Side-chain replacements in a minibinder against a hydrolase

The target is a hydrolase from Gammaproteobacteria.

Target sequence: MLKPNNTAFVLVDVQGRLATLMHDKQSLFSNLQKLIKSLQILGVPIIWLEQMPQAIGTTSMVLASLLPKQQPIVKSSFSAWANNEFVDAVKASGAKSILVAGIEAHVCVYQTATDLFDNGFDVEVIADAVSSRSSANKHIALTKMQQYGLKLSSTEMALFELMGNAESKAFKQIIKIIK

Starting binder sequence: MPMTAKEALEFMPDLSAEDLIRLMRFFQKNSGNPEEQRELYDFLAEKIKKMGEDDRKLVRKVLAELKEARRRARRR

Every structure and every effect on binding described here comes from computation, not from experiment.

What does Met3→His do in the starting binder's opening loop?

Prediction: The effect is positive. Met3 lies against target Thr20 and Ser60, whereas histidine finds no lasting partner. Binder Thr4 now reaches target Arg17, but the contacts do not clearly explain the gain. This variant becomes the reference, the best design so far, on which new variants are built and judged.

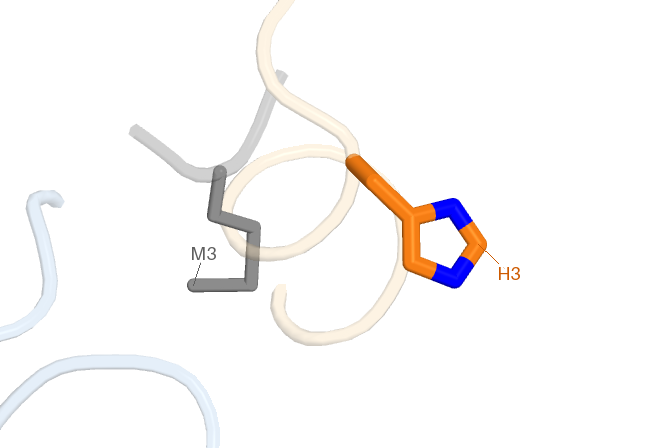
Met3→His, with the old binder laid onto the new pose, the old side chain gray and the new one orange; target residues, otherwise blue, are too distant to be drawn. In every panel, a dashed line is a polar contact in that particular model; some don't hold up in repeat predictions, and the text doesn't count them.

What follows from Met12→Leu/Arg22→Asn/Leu23→Phe, spanning a binder loop and the second helix?

Prediction: The effect is strongly negative, and the binder can no longer be placed reliably. In the reference, these residues cover target Phe29, Met61, Val62, Ser65 and Leu66. Reshaping so much of a largely hydrophobic surface may spoil the fit, but no single replacement can be blamed.

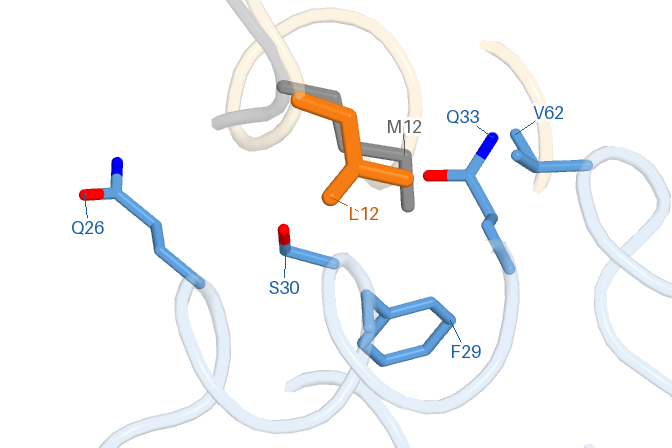
Met12→Leu, with target Gln26, Phe29, Ser30, Gln33 and Val62.

How does Arg22→Ile fare in the second helix?

Prediction: It has a large negative effect. Arginine hydrogen-bonds to target Ser65 and rests against Ser65 and Leu66, while isoleucine only touches Ser65. Although the positive charge near target Lys37 is gone, a branched hydrocarbon seems a poor match for this partly polar spot. Binder Thr4 also leaves target Arg17, and new contacts by binder Leu9 and Met12 do not compensate.

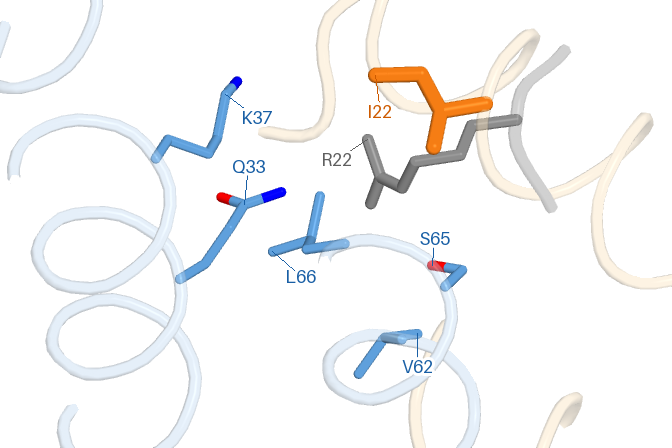
Arg22→Ile, with target Gln33, Lys37, Val62, Ser65 and Leu66.

What about Phe11→Met, in the loop after the first helix?

Prediction: The effect is negative. The ring lies against target Thr20, Lys25, Gln26 and Phe29, and methionine keeps all but Gln26. Binder Met12 and Arg22 gain contact with target Gln33, while binder Thr4 loses its partner. A flexible chain probably covers this patch less well than a flat ring.

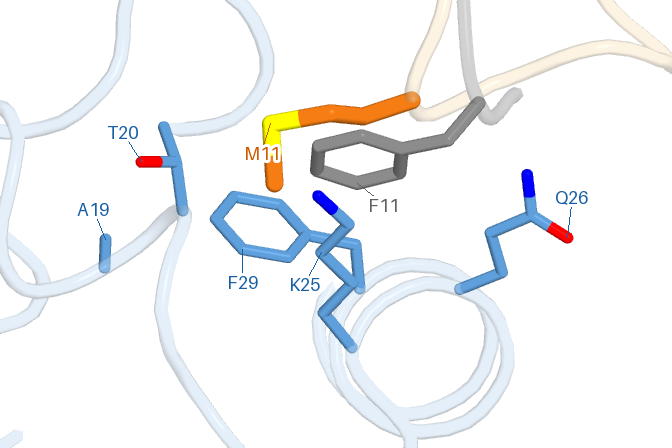
Phe11→Met, with target Ala19, Thr20, Lys25, Gln26 and Phe29.

What happens with Phe26→Leu in the binder's second helix?

Prediction: A strongly negative effect results, with no dependable bound arrangement. Phenylalanine spans target Met61, Ala64 and Ser65. Leucine is also hydrophobic, so the ring's size or shape is likely what matters.

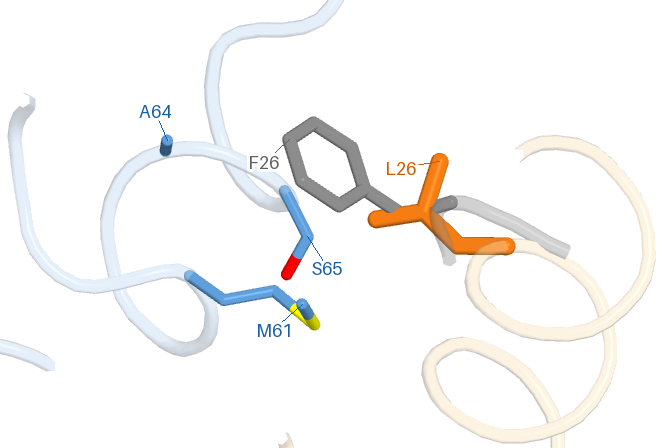
Phe26→Leu, with target Met61, Ala64 and Ser65.

How does Leu23→Met, one helical turn earlier, compare with the reference?

Prediction: Its effect is negative. Both side chains meet target Met61 and Val62, though binder Thr4 slips away from target Arg17. The more flexible methionine may cost more to hold in place, but the local contacts do not settle the cause.

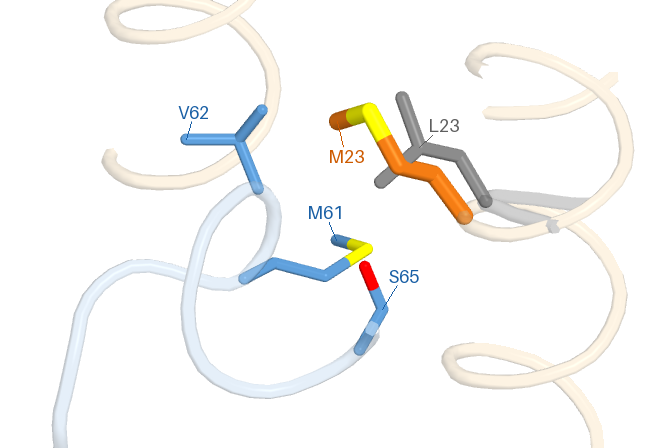
Leu23→Met, with target Met61, Val62 and Ser65.

What does the loop replacement Phe11→Thr do?

Prediction: The effect is negative. Small, polar threonine retains target Thr20 but gives up Lys25, Gln26 and Phe29. Binder Pro13 picks up target Gln26, and binder Thr4 loses its contact. The ring's broad coverage is presumably missed.

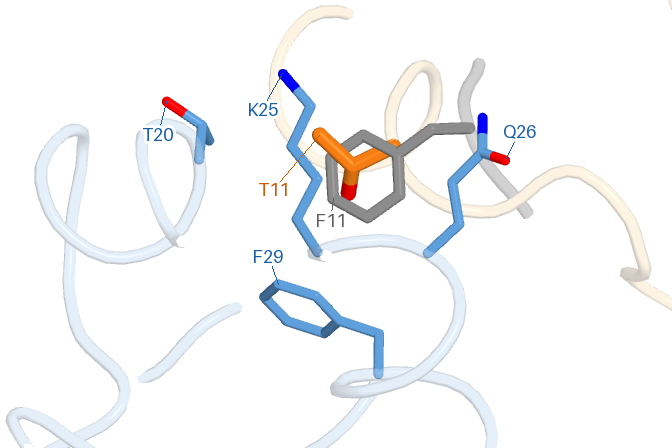
Phe11→Thr, with target Thr20, Lys25, Gln26 and Phe29.

What comes of Arg22→Ala in the second helix?

Prediction: This has a negative effect. Alanine still touches target Ser65, without the hydrogen bond or the reach to Leu66. Binder Met12 gains target Gln33, and binder Thr4 loses target Arg17. The setback is smaller than with isoleucine, perhaps because alanine suits a helix better.

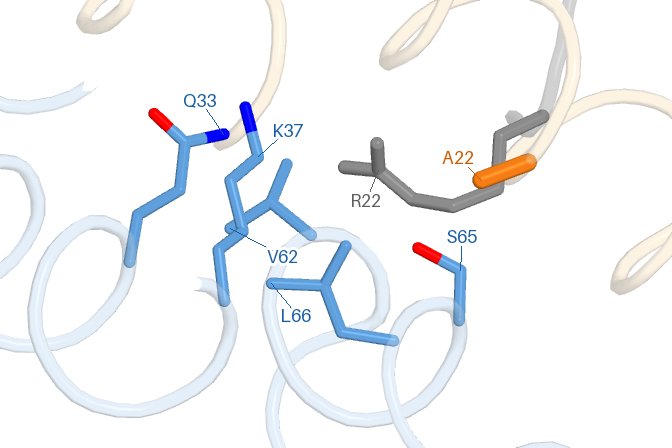
Arg22→Ala, with target Gln33, Lys37, Val62, Ser65 and Leu66.

How does Met12→Val fare in the loop between the first and second helices?

Prediction: The effect is positive, and Val12 enters the reference. Valine keeps target Val62 but, in this model, leaves Phe29. Binder Leu9 and Pro13 now meet target Met61 and Gln26 respectively, while binder Thr4 and Ala5 lose their contacts. A compact hydrophobic residue may let its neighbours settle differently, and the Thr4 contact appears dispensable.

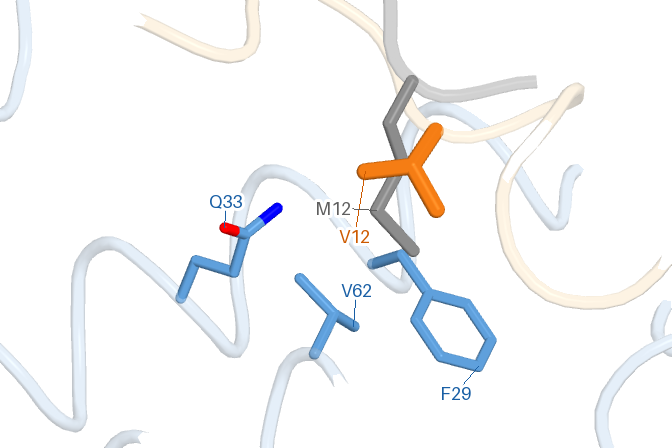
Met12→Val, with target Phe29, Gln33 and Val62.

What does Met1→Gly do at the start of the binder chain?

Prediction: The effect is essentially neutral, so the reference keeps Met1. Neither residue stays in contact with the target, which fits a loose chain end.

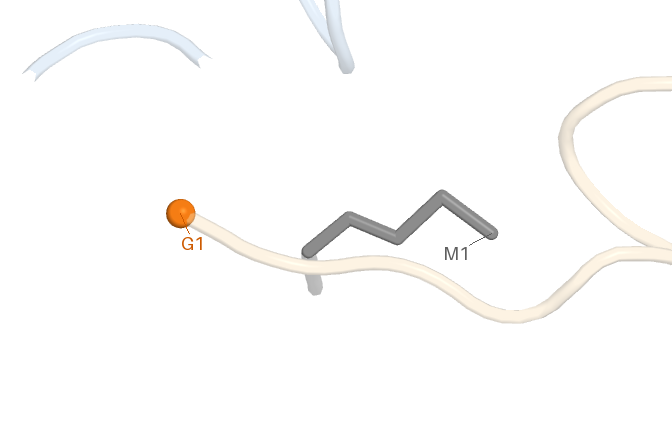
Met1→Gly, with no target residue near enough to be drawn.

What happens with Asp19→Thr in the second helix?

Prediction: The effect is strongly negative, and the binder's placement becomes uncertain. Aspartate forms a salt bridge with target Lys37, which uncharged threonine cannot reproduce. That charge pair probably helps position the helix.

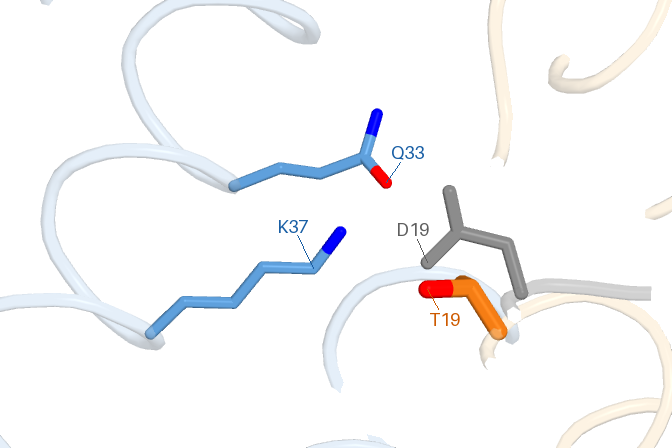
Asp19→Thr, with the variant laid onto the earlier design's pose beside target Gln33 and Lys37.

How does His3→Pro affect the design?

Prediction: The effect is positive, and Pro3 is carried forward. By this stage His3, in the opening loop, rests against target Gly16 and Arg17, and proline does the same. Binder Met1 adds a backbone hydrogen bond with target Arg17, possibly because proline restricts the loop to a suitable shape.

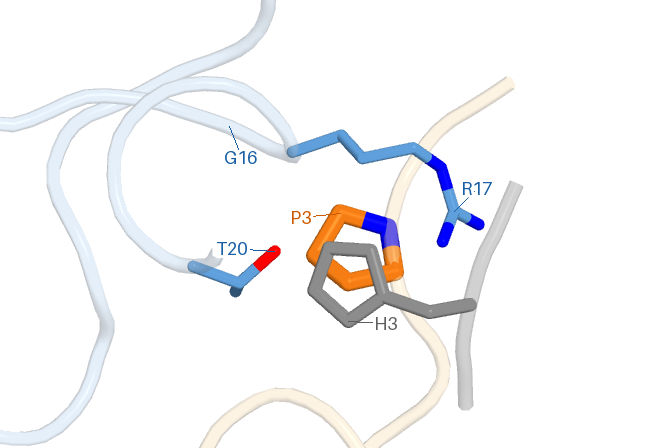
His3→Pro, with target Gly16, Arg17 and Thr20.

What about Phe11→Ile, next to the binder's Val12?

Prediction: A negative effect follows. Like methionine, isoleucine retains target Thr20, Lys25 and Phe29 but misses Gln26. Hydrophobic character alone seems not to substitute for the ring's reach.

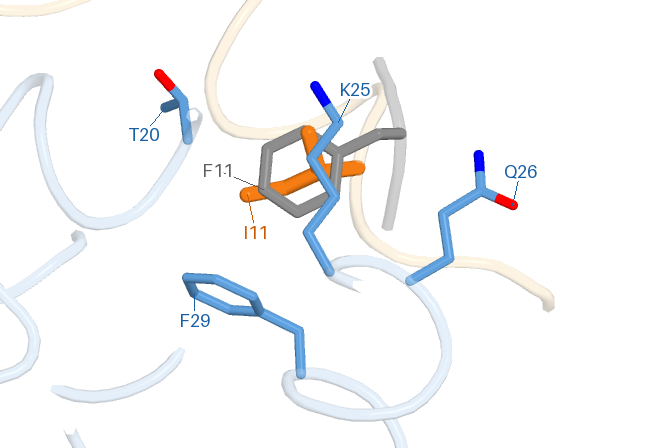
Phe11→Ile, with target Thr20, Lys25, Gln26 and Phe29.

What does Ala8→Gln do in the first helix?

Prediction: Its effect is positive, making this variant the reference. Alanine has no persistent contact, whereas glutamine lies against target Met61 and hydrogen-bonds to its backbone. The longer side chain apparently bridges a gap and brings its amide to an available backbone partner.

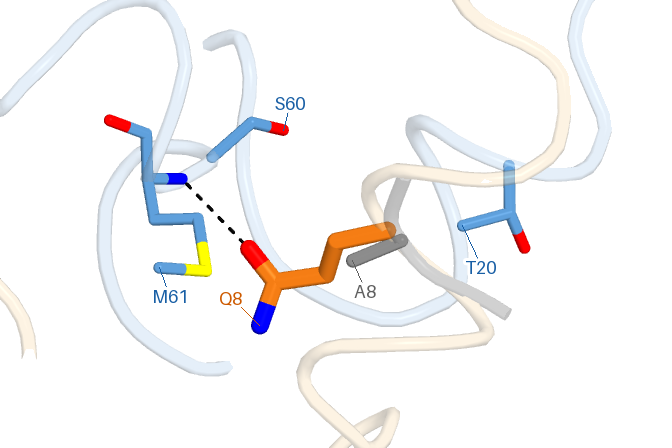
Ala8→Gln, with target Thr20, Ser60 and Met61.

How does the loop replacement Phe11→His fare?

Prediction: The effect is negative. Histidine touches target Thr20, Lys25 and Phe29 but not Gln26. New contacts from binder Pro3 to target Thr20 and from binder Pro13 to target Ser30 do not make up the difference. A smaller, more polar ring seems less suited to this patch.

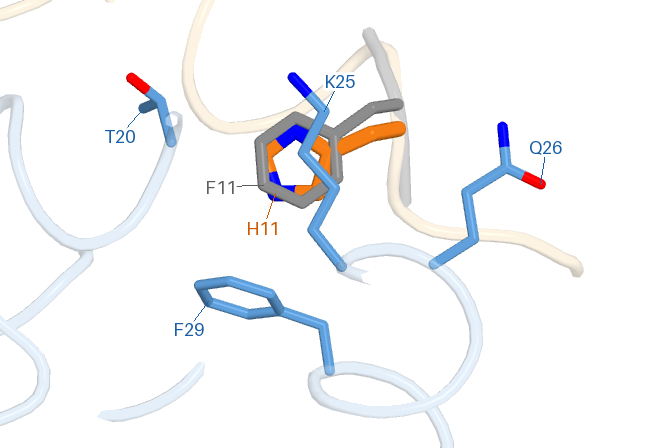
Phe11→His, with target Thr20, Lys25, Gln26 and Phe29.

What follows from Met1→Gly/Ala5→Pro/Leu23→Ile, at the chain's start and in the first and second helices?

Prediction: Together they have a positive effect, and all enter the reference. The contacts do not explain it. Gly1 keeps the backbone hydrogen bond with target Arg17, Pro5 only grazes target Met61 as alanine does, and Ile23 retains target Met61 and Val62. Met1→Gly alone is neutral in an earlier reference, but the share of each replacement here is unknown.

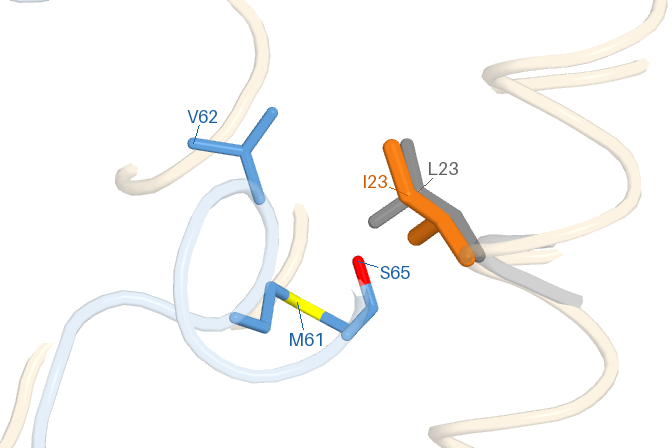
Leu23→Ile, with target Met61, Val62 and Ser65.

What does Arg22→Asn do by itself?

Prediction: The effect is about neutral, and Arg22 stays. Asparagine touches target Ser65 but loses Leu66 and the hydrogen bonds to Ser65 and the Val62 backbone. Binder Ile23 also parts from target Met61. Removing the positive charge near target Lys37 while staying polar may offset these losses. Alanine and isoleucine remove that charge too, but they are nonpolar and are judged against an earlier reference.

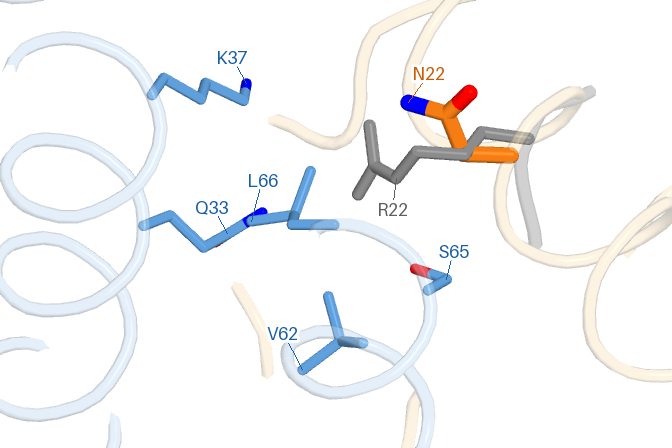
Arg22→Asn, with target Gln33, Lys37, Val62, Ser65 and Leu66.

How does Phe26→Trp fare in the binder's second helix?

Prediction: There is little effect either way, so the reference is unchanged. Tryptophan covers the same target Met61, Ala64 and Ser65, although binder Ile23 loses touch with Met61. Set beside the leucine variant, this suggests that an aromatic face matters here and extra bulk adds little.

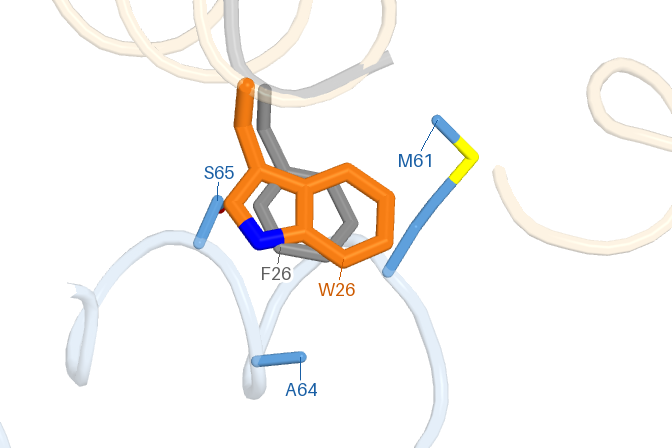
Phe26→Trp, with target Met61, Ala64 and Ser65.

Which design comes out best overall?

It is the reference reached with Met1→Gly/Ala5→Pro/Leu23→Ile, which also carries Pro3, Gln8 and Val12. Relative to the start, the predicted effect is strongly positive, and the interface is modelled with confidence.

Final binder sequence: GPPTPKEQLEFVPDLSAEDLIRIMRFFQKNSGNPEEQRELYDFLAEKIKKMGEDDRKLVRKVLAELKEARRRARRR

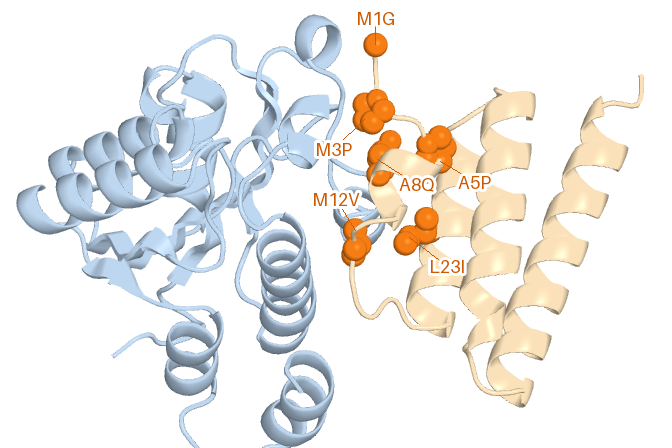
The whole final complex, with the target pale blue, the binder pale orange and side chains that differ from the start as orange spheres.

What does this target want from a binder?

The predictions favor hydrophobic cover around target Met61 and Val62, supplied by binder Leu9, Val12, Ile23, Phe26 and Phe27. Binder position 26 does well with phenylalanine or tryptophan and poorly with leucine. Position 23 accepts leucine or isoleucine, while methionine is disfavored. At position 12, compact valine is preferred to methionine, and in the final model it also touches target Phe29. Binder Phe11, spanning target Thr20, Lys25, Gln26 and Phe29, outperforms methionine, threonine, isoleucine and histidine.

Among polar contacts, the predictions favor keeping binder Asp19 paired with target Lys37 and extending binder Gln8 to the target's Met61 backbone. Beside target Ser65, binder position 22 suits arginine or asparagine, whereas alanine and especially isoleucine are disfavored. At the start of the chain they favor Pro3, in a loop whose backbone hydrogen-bonds with target Arg17, a residue that also forms a salt bridge with binder Glu7 in the final model.